# Reshaping a minibinder against a ketosteroid isomerase homolog

We begin with a 94-residue minibinder, modelled against a ketosteroid isomerase homolog from Ekhidna. Every structure and binding effect here was computed, and none was measured.

Target sequence: MRITLTILMLALFTGLKAQDKEVAAIKSQVVKFSKYLMNDEREEVVNMYTEDAKIFPGDTDILEGDDLSNYWNPSGDRSWKTTYHKVTPIEIKVLGNEAYDYGYYEGISSNGDQSSNWRGKYVIVWRKEQGEWKIYLDIWNRIVEED

Starting binder: DDDDDDRGGGGDDDDEDDDDRKRRAREDKLVVAFGRIIDFLDDILEDNDDLSDEDRQRIENLKKKLYKAAIDMFKKSKNSFMRWFARRLKKELQ

Predicted structure:
Amino acid sequence: MRITLTILMLALFTGLKAQDKEVAAIKSQVVKFSKYLMNDEREEVVNMYTEDAKIFPGDTDILEGDDLSNYWNPSGDRSWKTTYHKVTPIEIKVLGNEAYDYGYYEGISSNGDQSSNWRGKYVIVWRKEQGEWKIYLDIWNRIVEED
Amino acid sequence: DDDDDDRGGGGDDDDEDDDDRKRRAREDKLVVAFGRIIDFLDDILEDNDDLSDEDRQRIENLKKKLYKAAIDMFKKSKNSFMRWFARRLKKELQ
Repeated sequence: MRITLTILMLALFTGLKAQDKEVAAIKSQVVKFSKYLMNDEREEVVNMYTEDAKIFPGDTDILEGDDLSNYWNPSGDRSWKTTYHKVTPIEIKVLGNEAYDYGYYEGISSNGDQSSNWRGKYVIVWRKEQGEWKIYLDIWNRIVEED
Repeated sequence: DDDDDDRGGGGDDDDEDDDDRKRRAREDKLVVAFGRIIDFLDDILEDNDDLSDEDRQRIENLKKKLYKAAIDMFKKSKNSFMRWFARRLKKELQ
């Protein structure tokens, strides 16, 4: 009886530590996403998505494949750059090799002379592939401010 | 026109006058600078296992002072993003 309960309690404890480790890994990917945007490393942003990922931008269809890639990494020179980006998760829940994550994002973009700030809310479904957490589903809604 | 849209970004401030636009741009630059300074201090804390408890506390105290300065600077801004940013910083200090 005590040996069986001890084994069960130890298994529960190791499961809780595994959950914390995976949550920390996802938080690290969240920070990396923002850093890639701020460094204009758009190929790396695309690489954070799974091959079969889908994104749900406002005011457009669901994008995947080349359309997803072109959304984050359009061809040609861009005058507007993201100079500040931060994602603030509210809850991350790991369920095996999948996880859900929702929270807020905020950012500032600039073309040198002009500046724009924005924020919104998101939900991400993560999938762990070959030891790395990648974004499978990504939906967001901008919060429109009135001043 | 072809504004960059990073996850719901983009300008829509058609009725903003020039003085307000310049103030927003200056405030945005201050937020960017704040973010870079905080990231630098966080990197020091994360990358240097050899820091003494005293030096770690000095860095944490500097971060708190920077947070407070940013909060005080933006909490009464005419721009709602800046007021929200100040509230978010205040929540993080708690």

The binder laid its first and third helices across the target's strands. Its Val31, Val32 and Phe81 gathered around target Ile108, while its Asp28 hydrogen-bonded to target Ser115 and Asn117. Binder Trp84 and Arg88 met target Glu106, and binder Ser80 held the target's acidic tail. From the binder's opening loop, Arg7 reached in among target Phe33, Tyr105 and Trp140, pairing with Asp138.

Each design was compared with the best so far, the working design. Substitutions were always in the binder.

## 1. Lys78 to Arg and Met82 to Asn

With Lys78 changed to Arg and Met82 to Asn, the binder was predicted to bind less strongly. Loop position 78 only grazed target Asp147, and third-helix position 82 only grazed target Asn117, both before and after. The binder shifted, however: its Asp39 gained a salt bridge to target Lys86, while its Asp6 lost one to target Arg42. The substituted residues' own contacts did not explain the decline.

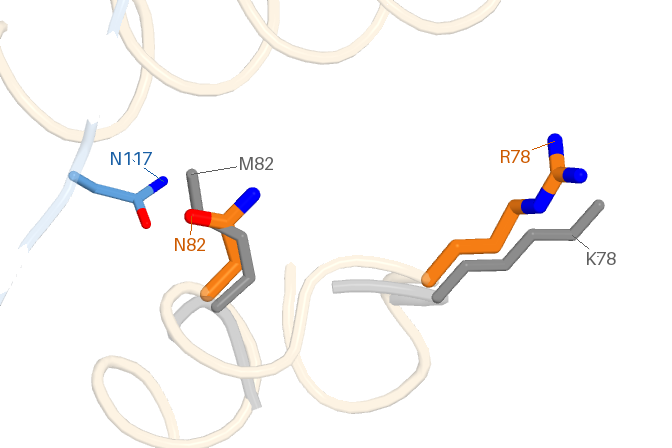
Lys78 to Arg and Met82 to Asn near target Asn117, with old side chains in gray, new ones in orange and target residues in blue. Here and below, any dashes link polar atoms that lie close in one sampled model; the text follows the consensus of the predictions, so the two can differ.

## 2. Arg24 to Glu and Ser80 to Asn

Arg24 to Glu with Ser80 to Asn, set against the working design, came second in predicted binding. In the first helix, position 24 traded a hydrogen bond to the target's Ser115 backbone for one to Asn117. In the third, Asn80 still bonded to target Glu145, but only its backbone now bonded to Asp147. Either substitution could have been responsible.

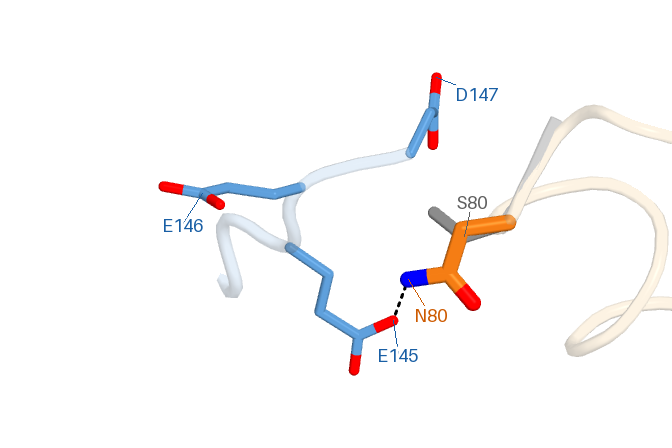
Ser80 to Asn beside target Glu145, Glu146 and Asp147.

## 3. Ala25 to Pro and Gly35 to Arg

For Ala25 to Pro with Gly35 to Arg, we computed much weaker binding. These small first-helix residues had brushed target Ser115 and Tyr84, respectively, and the variant could not be placed reliably. Proline may have disrupted the helix, or arginine may have crowded the interface.

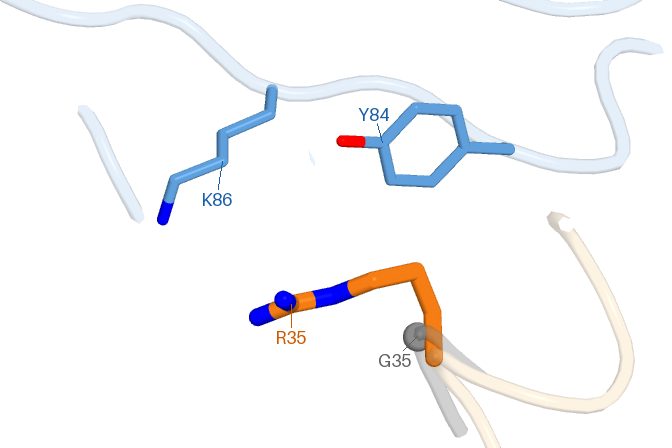
Gly35 to Arg near target Tyr84 and Lys86.

## 4. Asp6 to Gln and Phe81 to Leu

In our screen, Asp6 to Gln with Phe81 to Leu was predicted to weaken binding severely. Asp6, in the opening loop, had formed a salt bridge with target Arg42, which neutral glutamine cannot do. Phe81, in the third helix, had nestled against target Ile108, Asn117, Trp118 and Arg119. No dependable complex emerged, and this design alone could not separate the effects.

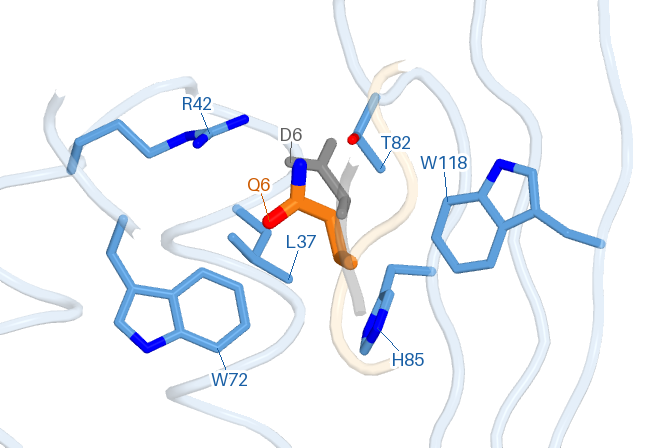
Asp6 to Gln among target residues including Arg42, Thr82 and Trp118.

## 5. Phe81 to Leu

Introducing Phe81 to Leu by itself sharply decreased predicted affinity. The model again found no convincing arrangement, so this substitution was enough to account for the previous result. Leucine is hydrophobic too, but it probably could not cover the surface from target Ile108 to Arg119 as a broad, flat ring did.

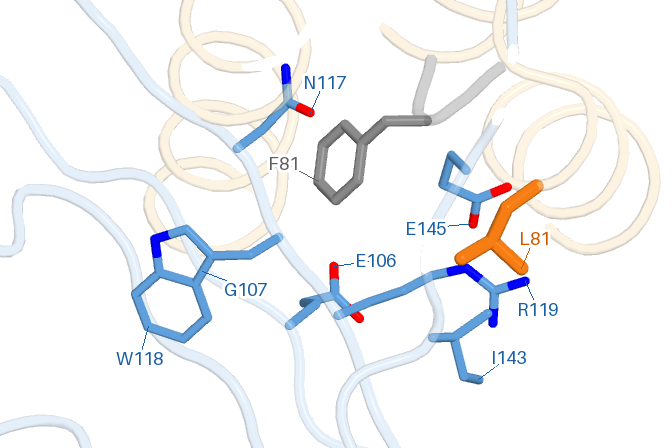
Phe81 to Leu, laid onto the earlier design's pose, near target Asn117, Trp118 and Arg119.

## 6. Arg7 to Met and Ser80 to Trp

Arg7 to Met with Ser80 to Trp was highly unfavorable for predicted binding, and left the binder's position uncertain. Methionine could mimic arginine's contact with the target's aromatic rings, but not its salt bridge to Asp138. Tryptophan put a bulky ring where a small hydroxyl had bonded to the target's tail. Either change might have sufficed.

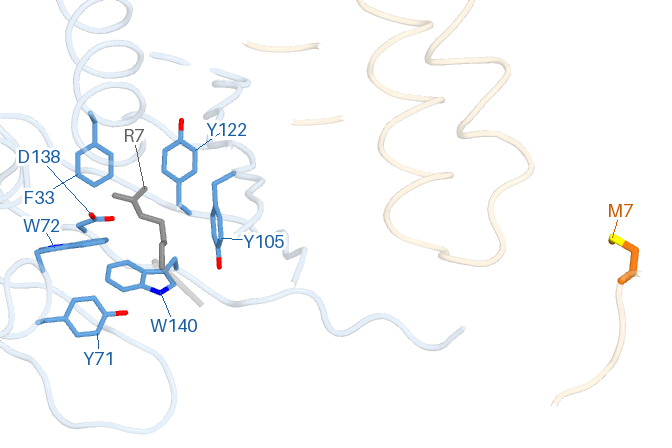
Arg7 to Met, laid onto the earlier design's pose, among target Phe33, Tyr105, Asp138 and Trp140.

## 7. Arg24 to Ser

With Arg24 changed to Ser, the binder was expected to bind about as strongly as before. The short serine gave up the hydrogen bond to the target's Ser115 backbone and merely skimmed Asn117. Apparently arginine offered little net benefit here. The working design stayed as it was.

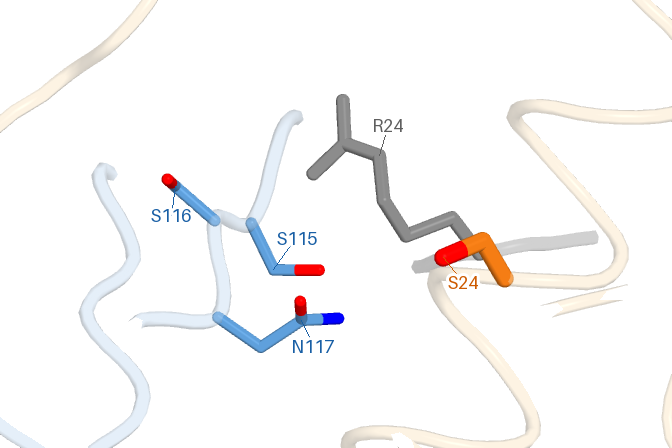
Arg24 to Ser beside target Ser115, Ser116 and Asn117.

## 8. Arg24 to Gln

Arg24 to Gln, compared with the working design, had the advantage in predicted binding. Glutamine made the same hydrogen bond to the target's Ser115 backbone, so no new contact explained the gain. Perhaps a neutral side chain, longer than serine but less floppy than arginine, made that bond at lower cost. This became the working design.

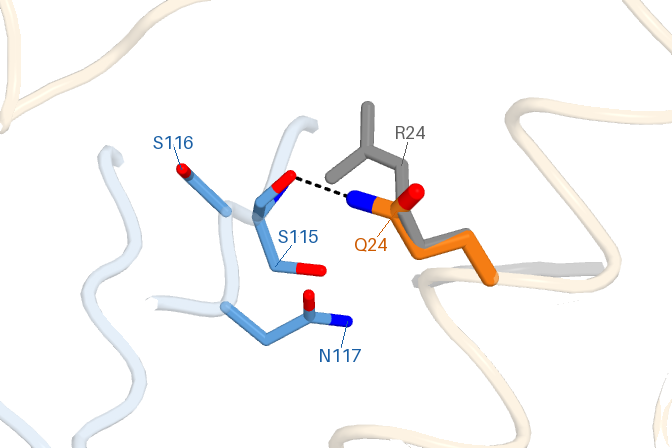
Arg24 to Gln beside target Ser115, Ser116 and Asn117.

## 9. Gln24 to Leu and Phe81 to Thr

The calculation for Gln24 to Leu with Phe81 to Thr gave far weaker binding, with no trustworthy placement. Leucine's side chain could not bond to target Ser115, and threonine was much smaller than the ring that had rested on target Ile108 and Trp118. Since position 24 had tolerated serine and position 81 had not tolerated leucine, losing the ring was the likelier cause.

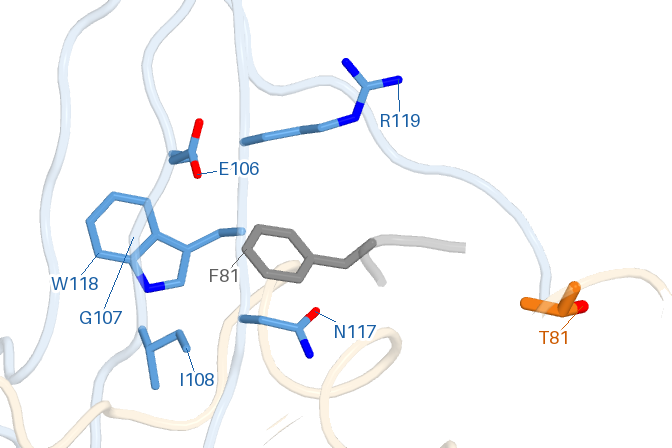
Phe81 to Thr, laid onto the earlier design's pose, near target Ile108, Asn117 and Trp118.

## 10. Asn79 to Gln and Arg88 to Lys

Our screen predicted that Asn79 to Gln with Arg88 to Lys would leave binding essentially unchanged. Loop position 79 moved its hydrogen bond from target Asp147 to Asn117. In the third helix, Lys88 lost arginine's bond to target Tyr84, but kept the salt bridge to Glu106 and no longer pressed close to the positive Lys86. These changes may have balanced, and neither substitution was kept.

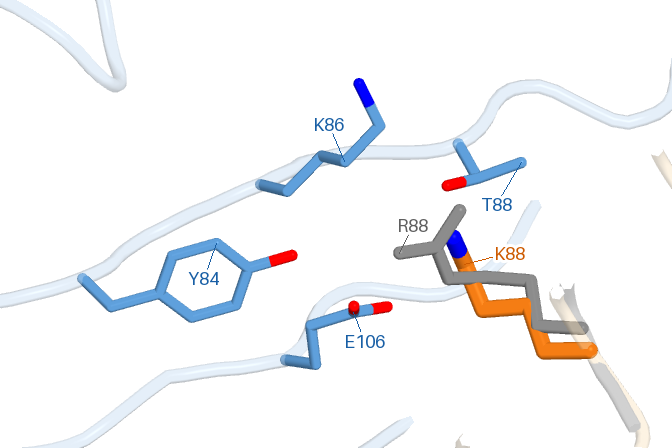
Arg88 to Lys among target Tyr84, Lys86, Thr88 and Glu106.

## 11. Asp4 to Ser and Val32 to Glu

Introducing Asp4 to Ser and Val32 to Glu greatly lowered predicted affinity. Asp4 had lain against target Trp118 from the opening loop, and Val32 against target Thr83 and Ile108 from the first helix. The variant had no reliable pose. Forcing a charge into the valine's largely nonpolar contact was a plausible cause, though it was not tested alone.

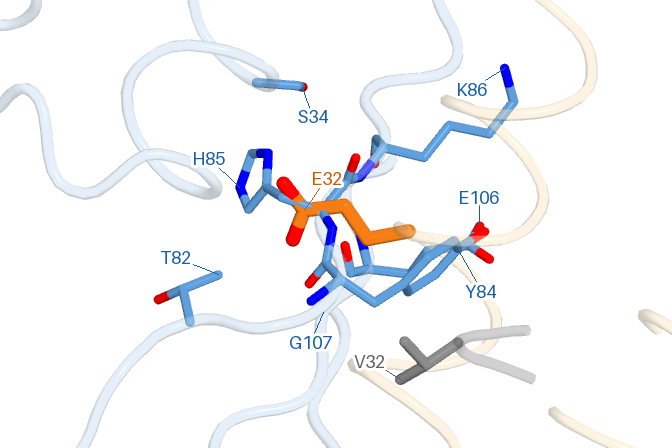
Val32 to Glu, laid onto the earlier design's pose, near target Tyr84, Lys86 and Glu106.

## 12. Ser80 to His

Ser80 to His was strongly unfavorable for modelled binding. Histidine still hydrogen-bonded to target Asp147, but it only leaned on Glu145, and the backbone bond to Asp147 disappeared. A new bond from binder Asp3 to target Ser109 did not compensate. With the asparagine and tryptophan designs, this suggested that the acidic tail fitted best around a small hydroxyl.

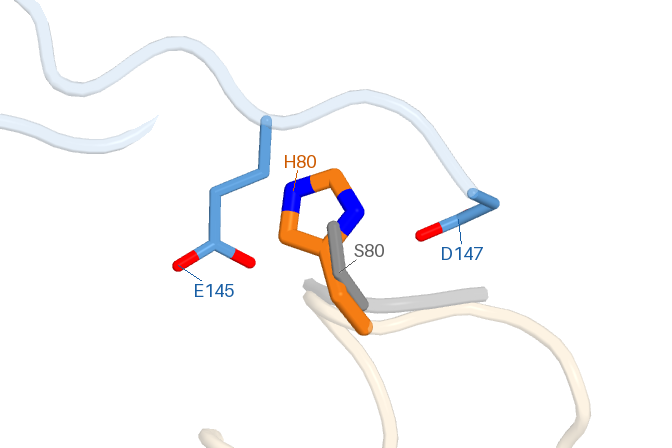
Ser80 to His beside target Glu145 and Asp147.

## 13. Asp12 to Pro and Asp43 to Ser

With Asp12 changed to Pro and Asp43 to Ser, the binder was predicted to hold the target less tightly. Loop position 12, previously in faint contact with target Ser116 and Arg142, now settled against Trp80 and Gln114. In the first helix, Ser43 lost the working design's salt bridge to target Lys35. That loss, or proline's stiffness, may have outweighed the new packing.

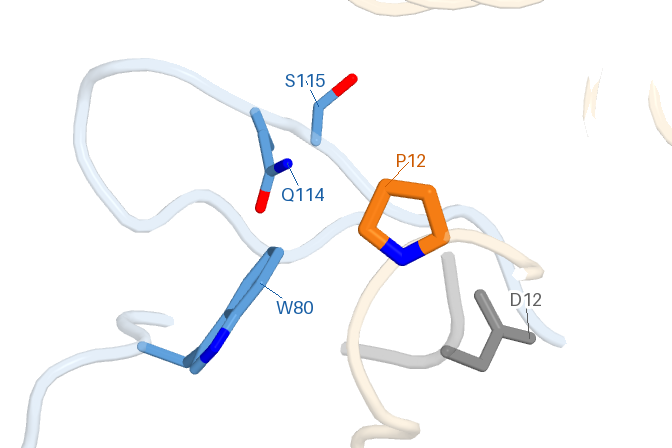
Asp12 to Pro near target Trp80, Gln114 and Ser115, with the old binder laid onto the new pose.

## 14. Asp6 to Gly and Asp12 to Val

Asp6 to Gly with Asp12 to Val, measured against the working design by computation, came out ahead in predicted binding. By now Asp6 only grazed target Tyr105 and Trp118, and Gly6 lay lightly against Tyr71, Trp72 and Trp140. Val12 packed against target Trp80 and Gln114, as proline had. A less acidic loop may have suited these aromatic surroundings, though neither substitution could be credited alone. Both were carried forward.

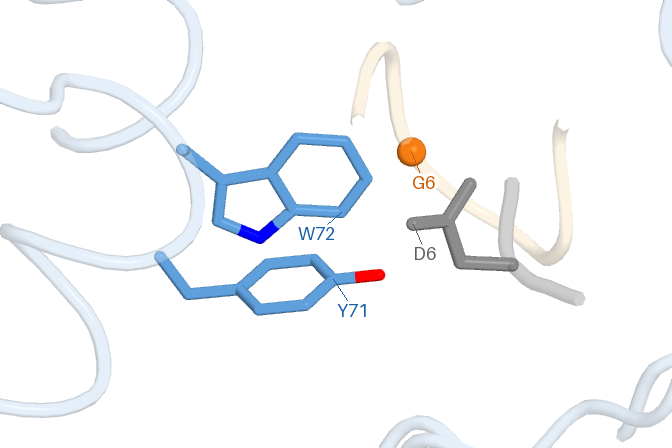
Asp6 to Gly near target Tyr71 and Trp72, with the old binder laid onto the new pose.

## 15. Glu16 to Leu and Asn79 to Phe

For Glu16 to Leu with Asn79 to Phe, the computed binding was tighter. Glu16, in the opening loop, had sat near the likewise negative target Asp147, whereas leucine made no lasting contact. Position 79 touched the target only lightly, before and after. Binder Gly11 gained a backbone bond to target Ser116, and binder Trp84 gained contact with Glu106. Relieved repulsion may have helped, although binder Asp13 now approached Asp147, so the explanation remained incomplete. Both substitutions joined the working design.

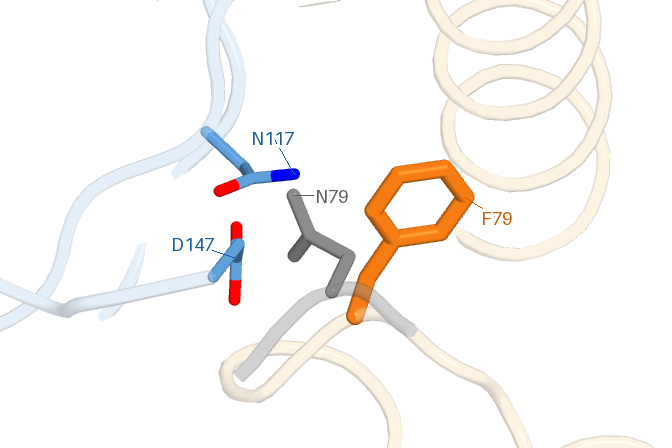
Asn79 to Phe near target Asn117 and Asp147.

## 16. Asp28 to Asn

In the screen, Asp28 to Asn was predicted to make little difference to binding. This first-helix position kept its hydrogen bonds to target Ser115 and Asn117 and its contact with Ile108, although binder Gln24 lost its bond to Ser115. Shape and hydrogen bonding seemed to matter more here than charge. Asp28 stayed.

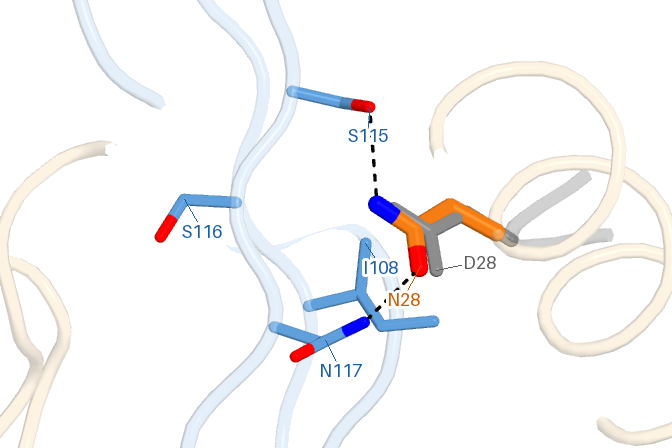
Asp28 to Asn among target Ile108, Ser115, Ser116 and Asn117.

## What the predictions favored

The best overall was design 15, combining Asp6 to Gly, Asp12 to Val, Glu16 to Leu, Arg24 to Gln and Asn79 to Phe. It was predicted to bind far better than the start, with a confidently modelled interface.

Final binder: DDDDDGRGGGGVDDDLDDDDRKRQAREDKLVVAFGRIIDFLDDILEDNDDLSDEDRQRIENLKKKLYKAAIDMFKKSKFSFMRWFARRLKKELQ

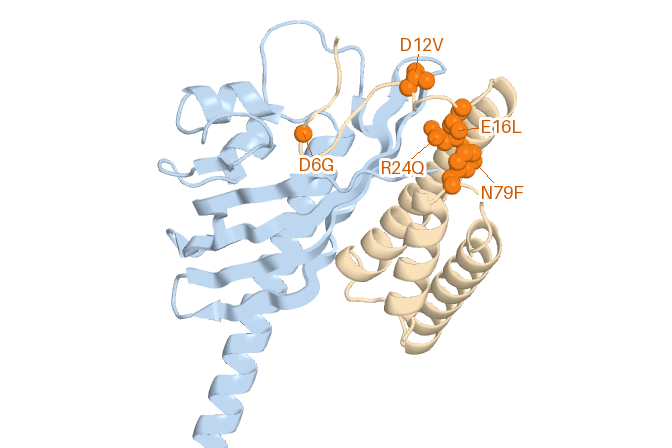
The final complex, with the target in pale blue, the binder in pale orange and side chains that differ from the start as orange spheres.

The predictions favored nonpolar packing around target Ile108, supplied by the binder's aromatic Phe81 and compact Val31 and Val32, with Trp84 nearby. They favored a small hydroxyl at binder position 80 for target Glu145 and Asp147, glutamine at 24 for the Ser115 backbone, and Asp or Asn at 28 for Ser115 and Asn117. The best design also kept binder Arg7 paired with target Asp138, binder Asp43 with target Lys35, and a positive side chain at 88 with target Glu106, though none was tested alone.

The clearest changes to avoid were shrinking Phe81 and enlarging Ser80. Paired substitutions also cautioned against charge at binder position 32, and against proline at 25 or bulk at 35. Around those anchors, the predictions favored a binder whose opening loop carried less negative charge as it passed the target's aromatic residues and acidic tail.